# Redesigning an antibody Fv against a YheE family protein

The target was a YheE family protein from Bacillales: MMTHFTYQPFLSKQTRRREYRISFFYKGQLYNGIYHYDGQIDWDERPDEADIKKLTTQVHEFMLFHVYDA

The starting Fv, with VH and VL each numbered sequentially, was: VH: QVQLQQSGAELVKPGASVKLSCKASGYEFDLSNMHWVKQRPGQGLEWIGEIDPEDGDTNYNQIFEGKATLTVDKSSTTAYLQLSSLTSEDSAVYYCARSFGNVKYLDYWGQGTSVTVSS VL: DIVMTQSPSSLTVTAGEKVTMTCKSSQSLFDKRDLNNKVTWYQQIPGQPPKLLIYWADARFSGVPDRFTGSGSGTDFTLTISSVQAEDLAVYYCQNSLTSPITFGVGTKLELK

The two are predicted to dock like this:
């Protein structure tokens, strides 16, 4: 599944909220993006359509468990 | 454990105001919006609005503008719902509920506060 | 505002039966940003607050039994309980979670014989 998941907080200039720079491997490919307060991900490179839904859900659940409820 | 503890039942007169509280614990209060939902006896659910605890920014259901006021106290991790100019139509159970960030589903709910407006 | 229409208004079943209930939205709940359908299902046991069951049409919230399954897309959504238990006696609500204002269906009441 996702491996080597990392997240780095930063203060978003536009929203003035804490948002997260995320990075992980999935099926041997590196993914990077920004996880926003509304749960959307701005991907550096958008995943293939077959993967977007599941990656969005898995990232969302990681952030809930490890960041927001930790 | 995420918990939302709401204040006790209210019995109030028509025309008065009431302020309900919702004490949050078990998570970082600033990272999640707080919502309020009305449920009249034997009826469904009606969204009142939400508040961003970071800056107090609110988003109301239009039908509750002028009726409901949402506020937060970050130091006590408590959200408030004030209802003004009470009528019998305001008799209901009022729930607070949390969203993860600004997503639009409500993952944890308080136990509810019953408000009864006496005739 | 997005109208959420649930059917049937009530169901009476025997424990162990499969139950399916539906929710239809007045507009598509498909979110092209993440390809999720933004509909949420809640269970409300009499005398209790609502509890989250399913988010984004088919994602089961933590701790929800696997007999609860959400499905559907666009404007047509279903909640299925594969083998109804006595504790499943409740009202079930669907919710638009795509846009503000948040709107709920009127609910489907599940009763046991």
């Amino acid at each position: 599944m996702m491996t080597h998941f990392t997240y780095q907080p930063f203060l978003s200039k536009q929203t003035r909220r804490r948002e997260y720079r995320i990075s992980f491997f999935y099926k041997g490919q590196l993914y990077n993006g920004i996880y926003h307060y509304d749960g959307q991900i701005d991907w550096d490179e958008r995943p293939d359509e077959a993967d977007i839904k599941k990656l969005t859900t898995q990232v969302h659940e990681f952030m809930l468990f490890h960041v927001y409820d930790a | 454990q995420v918990q939302l503890q709401q204040s006790g039942a209210e019995l109030v007169k028509p025309g008065a105001s009431v302020k309900l509280s919702c004490k949050a614990s078990g998570y970082e209060f600033d990272l999640s919006n707080m919502h309020w939902v009305k449920q009249r006896p034997g009826q469904g659910l009606e969204w009142i609005g939400e508040i961003d605890p970071e800056d107090g920014d609110t988003n109301y259901n239009q039908i509750f503008e002028g009726k409901a006021t949402l506020t937060v106290d970050k130091s006590s991790t408590t959200a408030y719902l004030q209802l003004s100019s009470l009528t019998s139509e305001d008799s209901a159970v009022y729930y607070c509920a949390r969203s993860f960030g600004n997503v639009k589903y409500l993952d944890y709910w308080g136990q509810g506060t019953s408000v009864t407006v006496s005739s | 505002d997005i109208v959420m229409t649930q059917s049937p208004s009530s169901l009476t079943v025997t424990a162990g039966e499969k139950v399916t209930m539906t929710c239809k939205s007045s507009q598509s709940l498909f979110d092209k940003r993440d390809l999720n359908n933004k509909v949420t299902w809640y269970q409300q046991i009499p005398g209790q607050p609502p509890k989250l069951l399913i988010y984004w049409a088919d994602a089961r919230f933590s701790g929800v039994p696997d007999r609860f399954t959400g499905s559907g897309s666009g404007t047509d959504f279903t909640l299925t309980i594969s083998s109804v238990q006595a504790e499943d006696l409740a009202v079930y609500y669907c919710q638009n979670s795509l846009t503000s204002p948040i709107t709920f269906g009127v609910g489907t009441k599940l009763e046991l014989k």

All structures and outcomes here are computed predictions, not laboratory measurements.

## Round 1: VH R98H

The swap R98H, in CDR-H3, was expected to enhance affinity. VH Arg98 had formed a salt bridge with target Asp69, whereas histidine made no persistent contact with the target. That bridge was evidently dispensable, though the contacts did not explain why losing it helped. This variant became the reference, the design on which further swaps were made and judged.

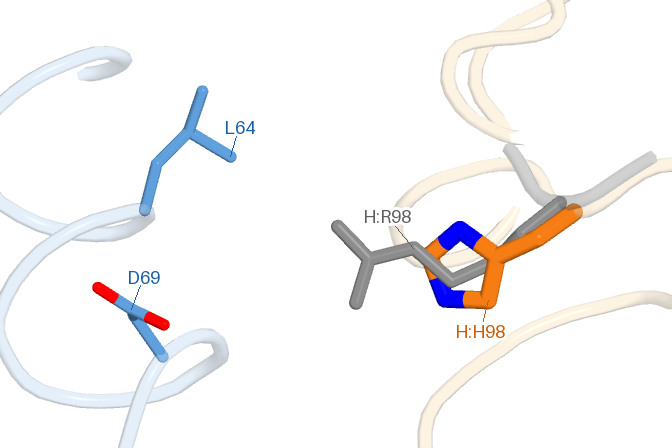
VH R98H is shown with the old side chain in gray, the new in orange, and target Leu64 and Asp69 in blue. Only one of the repeated predictions is pictured each time, with dashes for its possible hydrogen bonds; the text goes by what most predictions agree on, which may be fewer bonds.

## Round 2: VH F100A

With F100A in CDR-H3, predicted affinity was higher. The phenylalanine ring had rested against target Leu64 and Tyr68; alanine retained only Tyr68. Elsewhere, VH Asp52 gained a hydrogen bond to target Tyr37 and VH Asp55 a salt bridge with target Arg17, although VH Asp107 came close to the like-charged target Asp69. Removing bulk may have let neighboring loops settle more closely. The swap was kept.

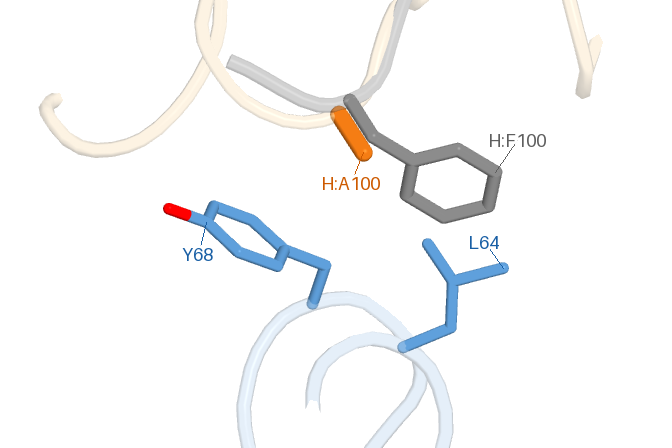
VH F100A is shown with target Leu64 and Tyr68.

## Round 3: VH N102D

N102D, also in CDR-H3, left predicted affinity about the same. Like asparagine, aspartate lay against target Tyr37 and Asp38 and preserved a backbone-to-backbone hydrogen bond with Tyr37, which requires no particular side chain. VH Asn33 gained packing against that tyrosine, while the hydrogen bond and salt bridge acquired in round 2 disappeared. The reference stood.

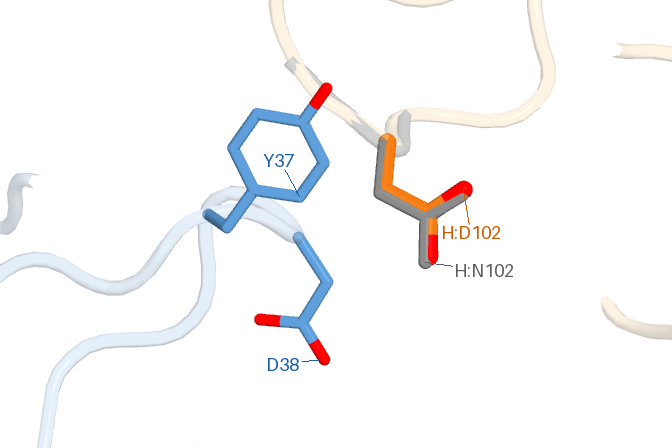
VH N102D is shown with target Tyr37 and Asp38.

## Round 4: VH L31W, G101V and N102M

Together, L31W in CDR-H1 and G101V and N102M in CDR-H3 were strongly disfavored by the calculation. Tryptophan extended the leucine's contacts with target Arg18 and Tyr68 to include Tyr20 and Val67. Valine only grazed target Tyr37, and methionine preserved the asparagine's contacts. However, VH Glu28 lost its salt bridge with target Arg18, VH Asn33 its hydrogen bond to Tyr37, and VH Ala100 its contact with Tyr68. The combined bulk may have displaced these neighbors, and the set was discarded.

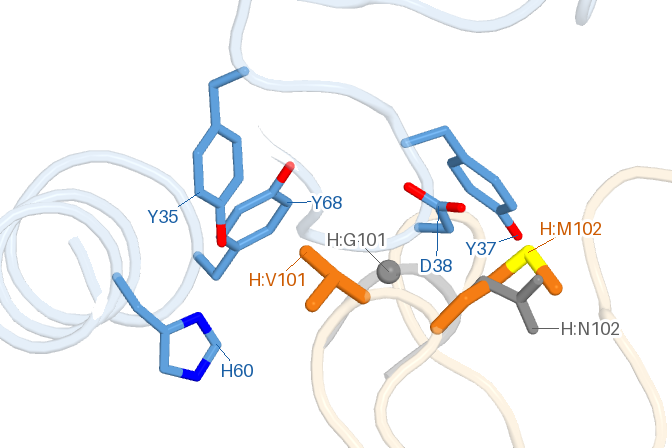
VH N102M and G101V are shown with target Tyr35, Tyr37, Asp38, His60 and Tyr68.

## Round 5: VH L31G, G101A and Y108R

Predicted affinity was lower with L31G, G101A and Y108R combined. Glycine at VH 31 gave up the leucine's packing against target Arg18 and most of that against Tyr68. Alanine at VH 101 met target Tyr37 and Tyr68 more fully than glycine had. In CDR-H3, VH Tyr108 had leaned on target Asp69, but arginine scarcely reached it despite its complementary charge. Lost packing may have outweighed the gains, though no swap was isolated. None was kept.

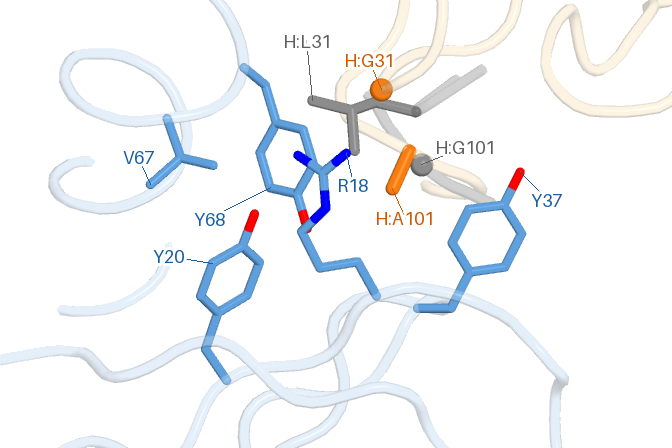
VH L31G and G101A are shown with target Arg18, Tyr20, Tyr37, Val67 and Tyr68.

## Round 6: VL R33N

The calculation was indifferent to R33N in CDR-L1. Arginine had formed a salt bridge with target Asp38 and lain against Gln40. Asparagine lost the bridge but hydrogen-bonded to Gln40, as VL Asp34 ceased to do so. The backbone hydrogen bond to target Arg46 survived. Positive charge thus seemed optional here, and the reference was unchanged.

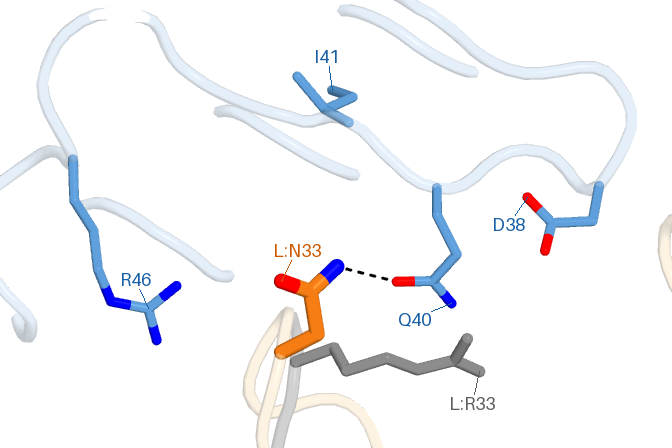
VL R33N is shown with target Asp38, Gln40, Ile41 and Arg46.

## Round 7: VH N33Y with VL L35Y and F61W

Combining VH N33Y with VL L35Y and F61W had little effect on predicted affinity. In CDR-H1, tyrosine replaced a hydrogen bond to target Tyr37 with packing. In CDR-L1, VL Tyr35 left the leucine's partner, target Ile52, for Glu49 and Lys53, hydrogen-bonding to the glutamate. VL Trp61 in CDR-L2 reached target Leu64. These gains may have been offset by losses elsewhere, including the bond from VH Asp52 to target Tyr37. The set was not adopted.

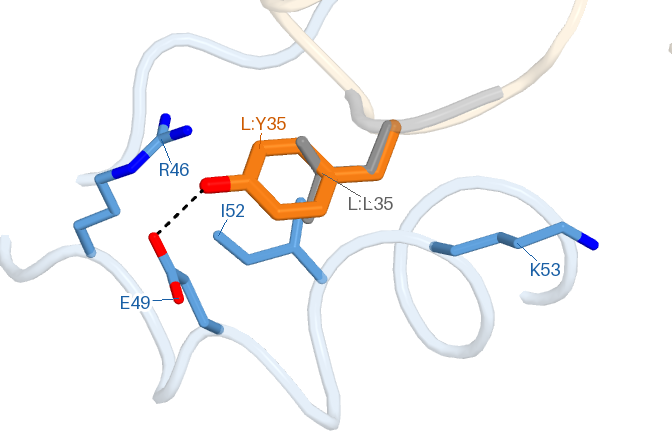
VL L35Y is shown with target Arg46, Glu49, Ile52 and Lys53.

## Round 8: VH D52E and G101Y with VL R33L

VH D52E and G101Y, together with VL R33L, were expected to reduce affinity sharply. In the reference, VH Asp52 of CDR-H2 engaged target Arg17 and Tyr37, VH Gly101 skimmed Tyr37 and Tyr68, and VL Arg33 paired with Asp38. The variant could not be placed reliably on the target, so its contacts were unknown. Crowding near target Tyr37 was one possible cause. The reference remained.

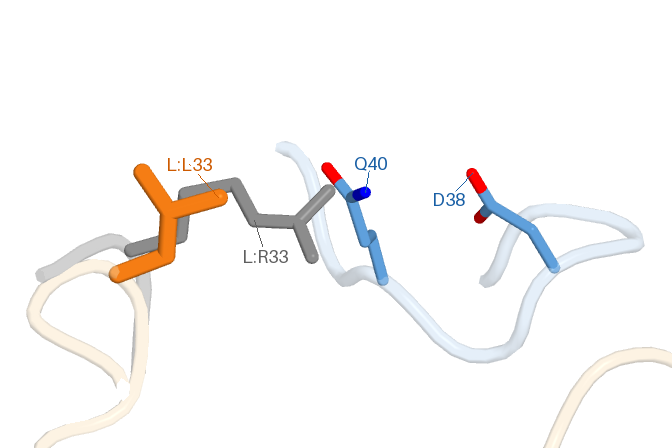
VL R33L is shown with target Asp38 and Gln40.

## Round 9: VH N33I and D52N with VL D34N

The calculation favored VH N33I and D52N combined with VL D34N. VH Ile33 traded a hydrogen bond to target Tyr37 for nonpolar contact. VH Asn52 kept its hydrogen bond to that tyrosine and still lay against target Arg17, whose salt bridge passed to VH Glu54. VH Leu31 gained a backbone hydrogen bond to target Tyr37 and contact with Val67.

In CDR-L1, VL Asp34 had hydrogen-bonded to target Gln40 and touched Thr56. Asparagine fitted against Gln40, Ile41 and Thr56, bonding to the Ile41 backbone and to Thr56. An amide can donate as well as accept hydrogen bonds, which probably suited this site between a strand and a helix. The credit could not be divided, and all three swaps entered the reference.

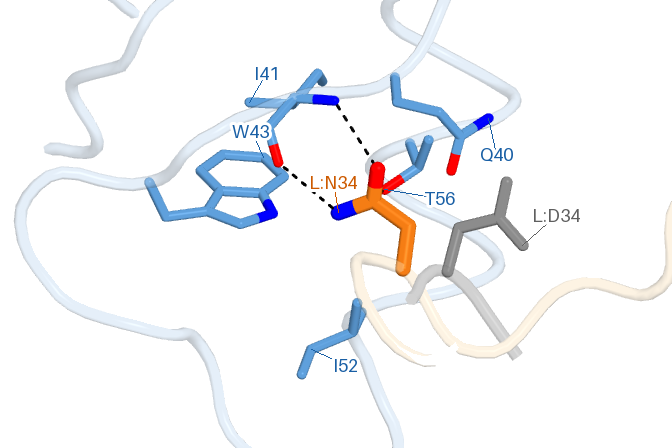
VL D34N is shown with target Gln40, Ile41, Trp43, Ile52 and Thr56.

## Round 10: VH V103I

V103I in CDR-H3 lowered predicted affinity. Valine had lightly brushed target Tyr37, Asp38, Gly39 and His60; isoleucine pressed against His60. Meanwhile, VH Tyr108 lost its hydrogen bond to target Asp69, VL Arg33 its backbone bond to Arg46, and VL Asn34 its contact with Ile41. Even one extra carbon may have shifted the fit, and valine was retained.

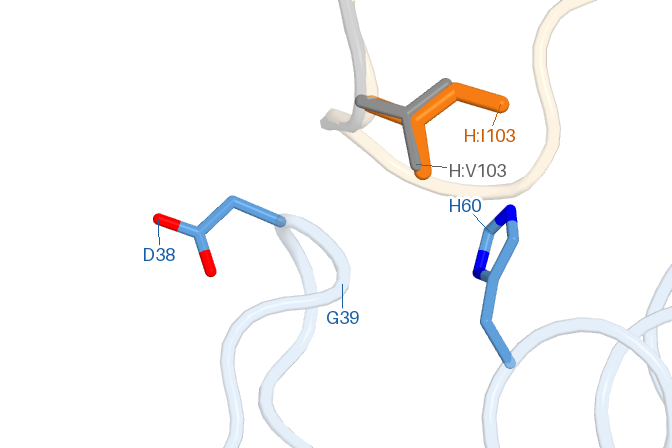
VH V103I is shown with target Asp38, Gly39 and His60.

## Round 11: VH G101S with VL R33K and K38Y

With VH G101S and the CDR-L1 swaps R33K and K38Y, predicted affinity was far lower. Serine added a hydrogen bond to the backbone of target Tyr37, but VH Leu31 and Ile33 lost their interactions with that residue. VL Lys33 paired with target Asp42 in place of Asp38, and VL Tyr38 weakened the lysine's contact with Gln40. The new bonds apparently came at the expense of established ones. The set was dropped.

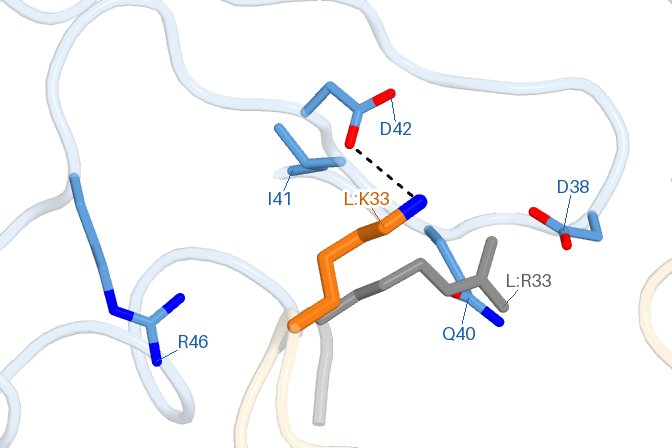
VL R33K is shown with target Asp38, Gln40, Ile41, Asp42 and Arg46.

## Round 12: VL N34L

N34L was disfavored by the calculation. Leucine still touched target Gln40 and Thr56, but lost contact with Ile41 and both of the asparagine's hydrogen bonds. Because the side chains are similar in size, the result suggested that polar bonding mattered more here than filling space. Asparagine stayed.

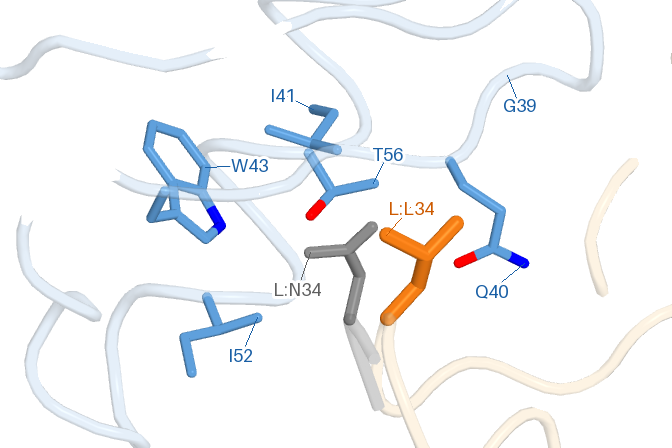
VL N34L is shown with target Gly39, Gln40, Ile41, Trp43, Ile52 and Thr56.

## Round 13: VH N102K

N102K was expected to reduce affinity. Lysine preserved the contacts with target Tyr37 and Asp38, yet formed no salt bridge with the aspartate. Elsewhere, VH Leu31 lost target Arg18, VH Asn52 lost Arg17, and VL Lys32 lost its backbone bond to Arg46. Since aspartate had been tolerated and methionine belonged to a disfavored set, short side chains may fit best here. The swap was rejected.

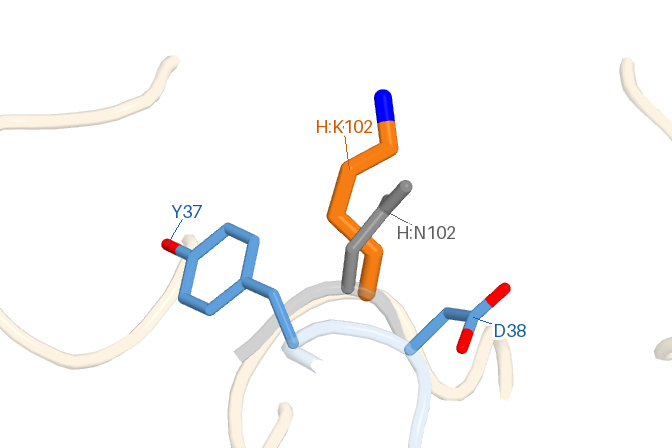
VH N102K is shown with target Tyr37 and Asp38.

## Round 14: VL A59S

Predicted affinity was essentially unchanged by A59S in CDR-L2. Both residues only skirted target Thr57, and the added hydroxyl found no partner on the target. The reference kept alanine.

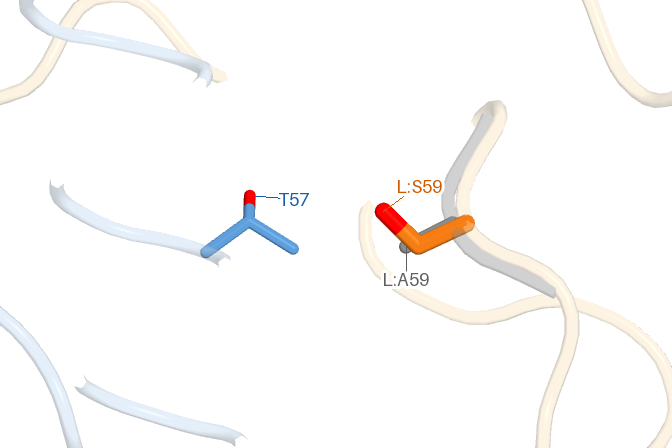
VL A59S is shown with target Thr57.

## Round 15: VL N34Y

For N34Y, predicted affinity was lower. Tyrosine retained contact with target Gln40 alone, giving up Ile41 and Thr56. Nearby, VL Arg33 switched from target Asp38 to Asp42, and VL Lys32 lost its backbone bond to Arg46. Like leucine, tyrosine failed to reproduce the amide's hydrogen bonds, the likely reason both fared poorly. It was not kept.

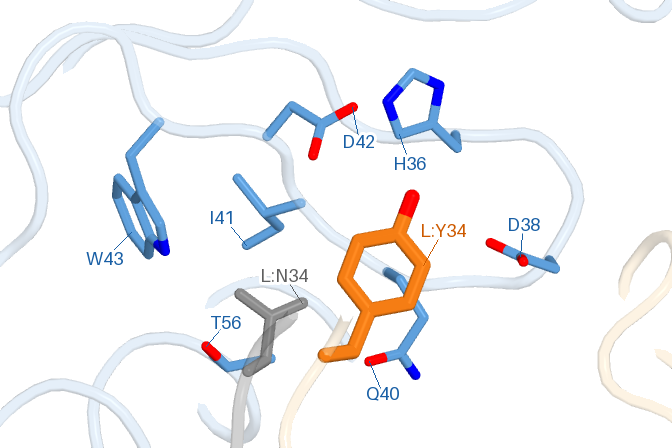
VL N34Y is shown with target His36, Asp38, Gln40, Ile41, Asp42, Trp43 and Thr56.

## Round 16: VH I33V and N52T with VL W56G

VH I33V and N52T, joined by VL W56G, were heavily disfavored by the calculation. No dependable binding arrangement emerged. The VH swaps altered two partners of target Tyr37, while glycine removed a CDR-L2 ring that had covered target Gly39, Thr56 and His60. Losing that broad surface was a plausible cause, but was not tested alone. The reference stood.

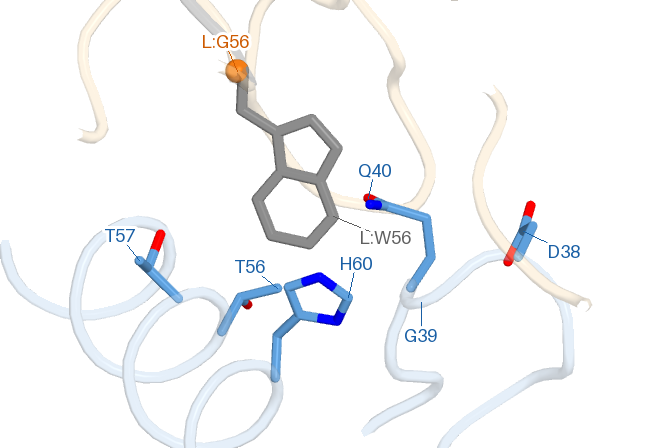
VL W56G, with the variant superimposed on the earlier design's pose, is shown with target Asp38, Gly39, Gln40, Thr56, Thr57 and His60.

## Round 17: VL D58E

D58E in CDR-L2 was expected to leave affinity much as it was. Glutamate maintained the salt bridge with target Lys53 and added some packing against it. The flexible lysine presumably accommodated either length of acid. Aspartate was retained.

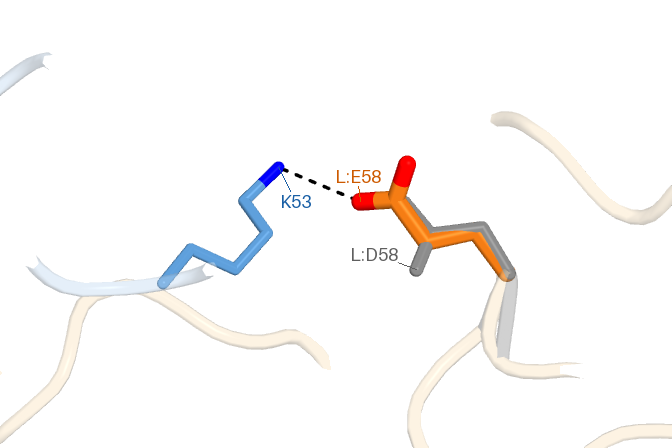
VL D58E is shown with target Lys53.

## Round 18: VH A100S

The calculation neither favored nor disfavored A100S. Serine rested against target Tyr68 just as alanine had. Considered alongside round 2, this suggested that small size mattered more than polarity at this position. The reference was unchanged.

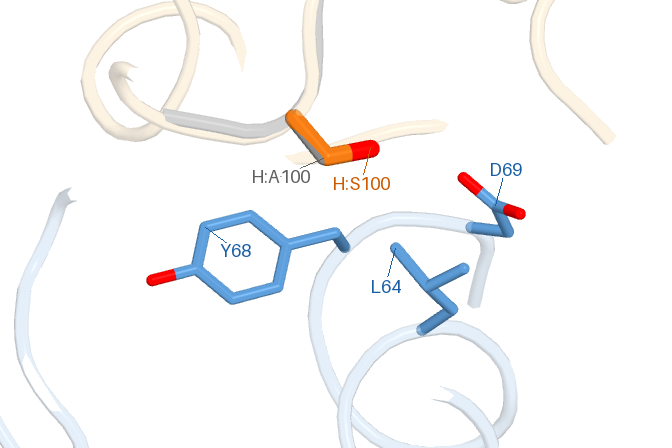
VH A100S is shown with target Leu64, Tyr68 and Asp69.

## The resulting design

The best design was the reference from round 9, carrying VH N33I, D52N, R98H and F100A with VL D34N. Its interface was modelled with confidence, and its predicted affinity was far higher than that of the starting Fv.

Its sequence was: VH: QVQLQQSGAELVKPGASVKLSCKASGYEFDLSIMHWVKQRPGQGLEWIGEINPEDGDTNYNQIFEGKATLTVDKSSTTAYLQLSSLTSEDSAVYYCAHSAGNVKYLDYWGQGTSVTVSS VL: DIVMTQSPSSLTVTAGEKVTMTCKSSQSLFDKRNLNNKVTWYQQIPGQPPKLLIYWADARFSGVPDRFTGSGSGTDFTLTISSVQAEDLAVYYCQNSLTSPITFGVGTKLELK

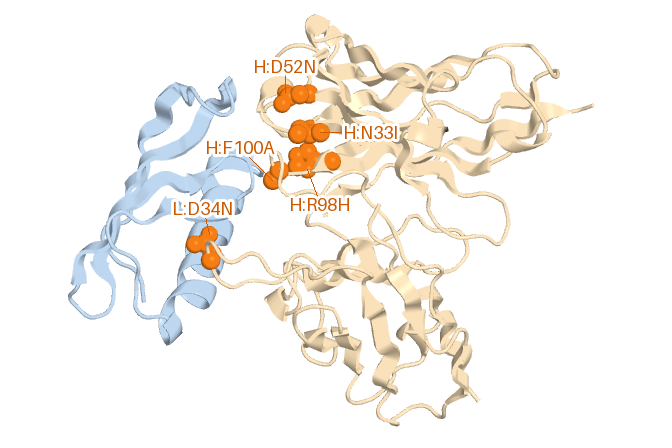
The final complex is shown with the target in pale blue, the binder in pale orange, and side chains that differ from the start as orange spheres.

## What the target wants from a binder

The predictions favored a close fit around target Tyr37, with nonpolar contact from VH Ile33 and hydrogen bonds from VH Asn52 and the backbones of VH Leu31 and Asn102. Acidic VH residues at 28, 54, 55 and 57 complemented target Arg17 and Arg18. Beside target Tyr68, the calculation preferred a small residue at VH 100, and it preferred histidine to arginine at VH 98.

In VL, the predictions favored asparagine at 34, bonding to target Ile41 and Thr56. Either acid at VL 58 served target Lys53. VL Tyr55 and Trp56, with VH Tyr105, supplied aromatic side chains around target His60, although none was varied alone.

The swaps to avoid, by prediction, were leucine or tyrosine at VL 34, lysine at VH 102 and isoleucine at VH 103. Every set that replaced VH Gly101 was also disfavored, though glycine's own role was never isolated. Added contacts often failed to raise predicted affinity when existing ones were lost elsewhere.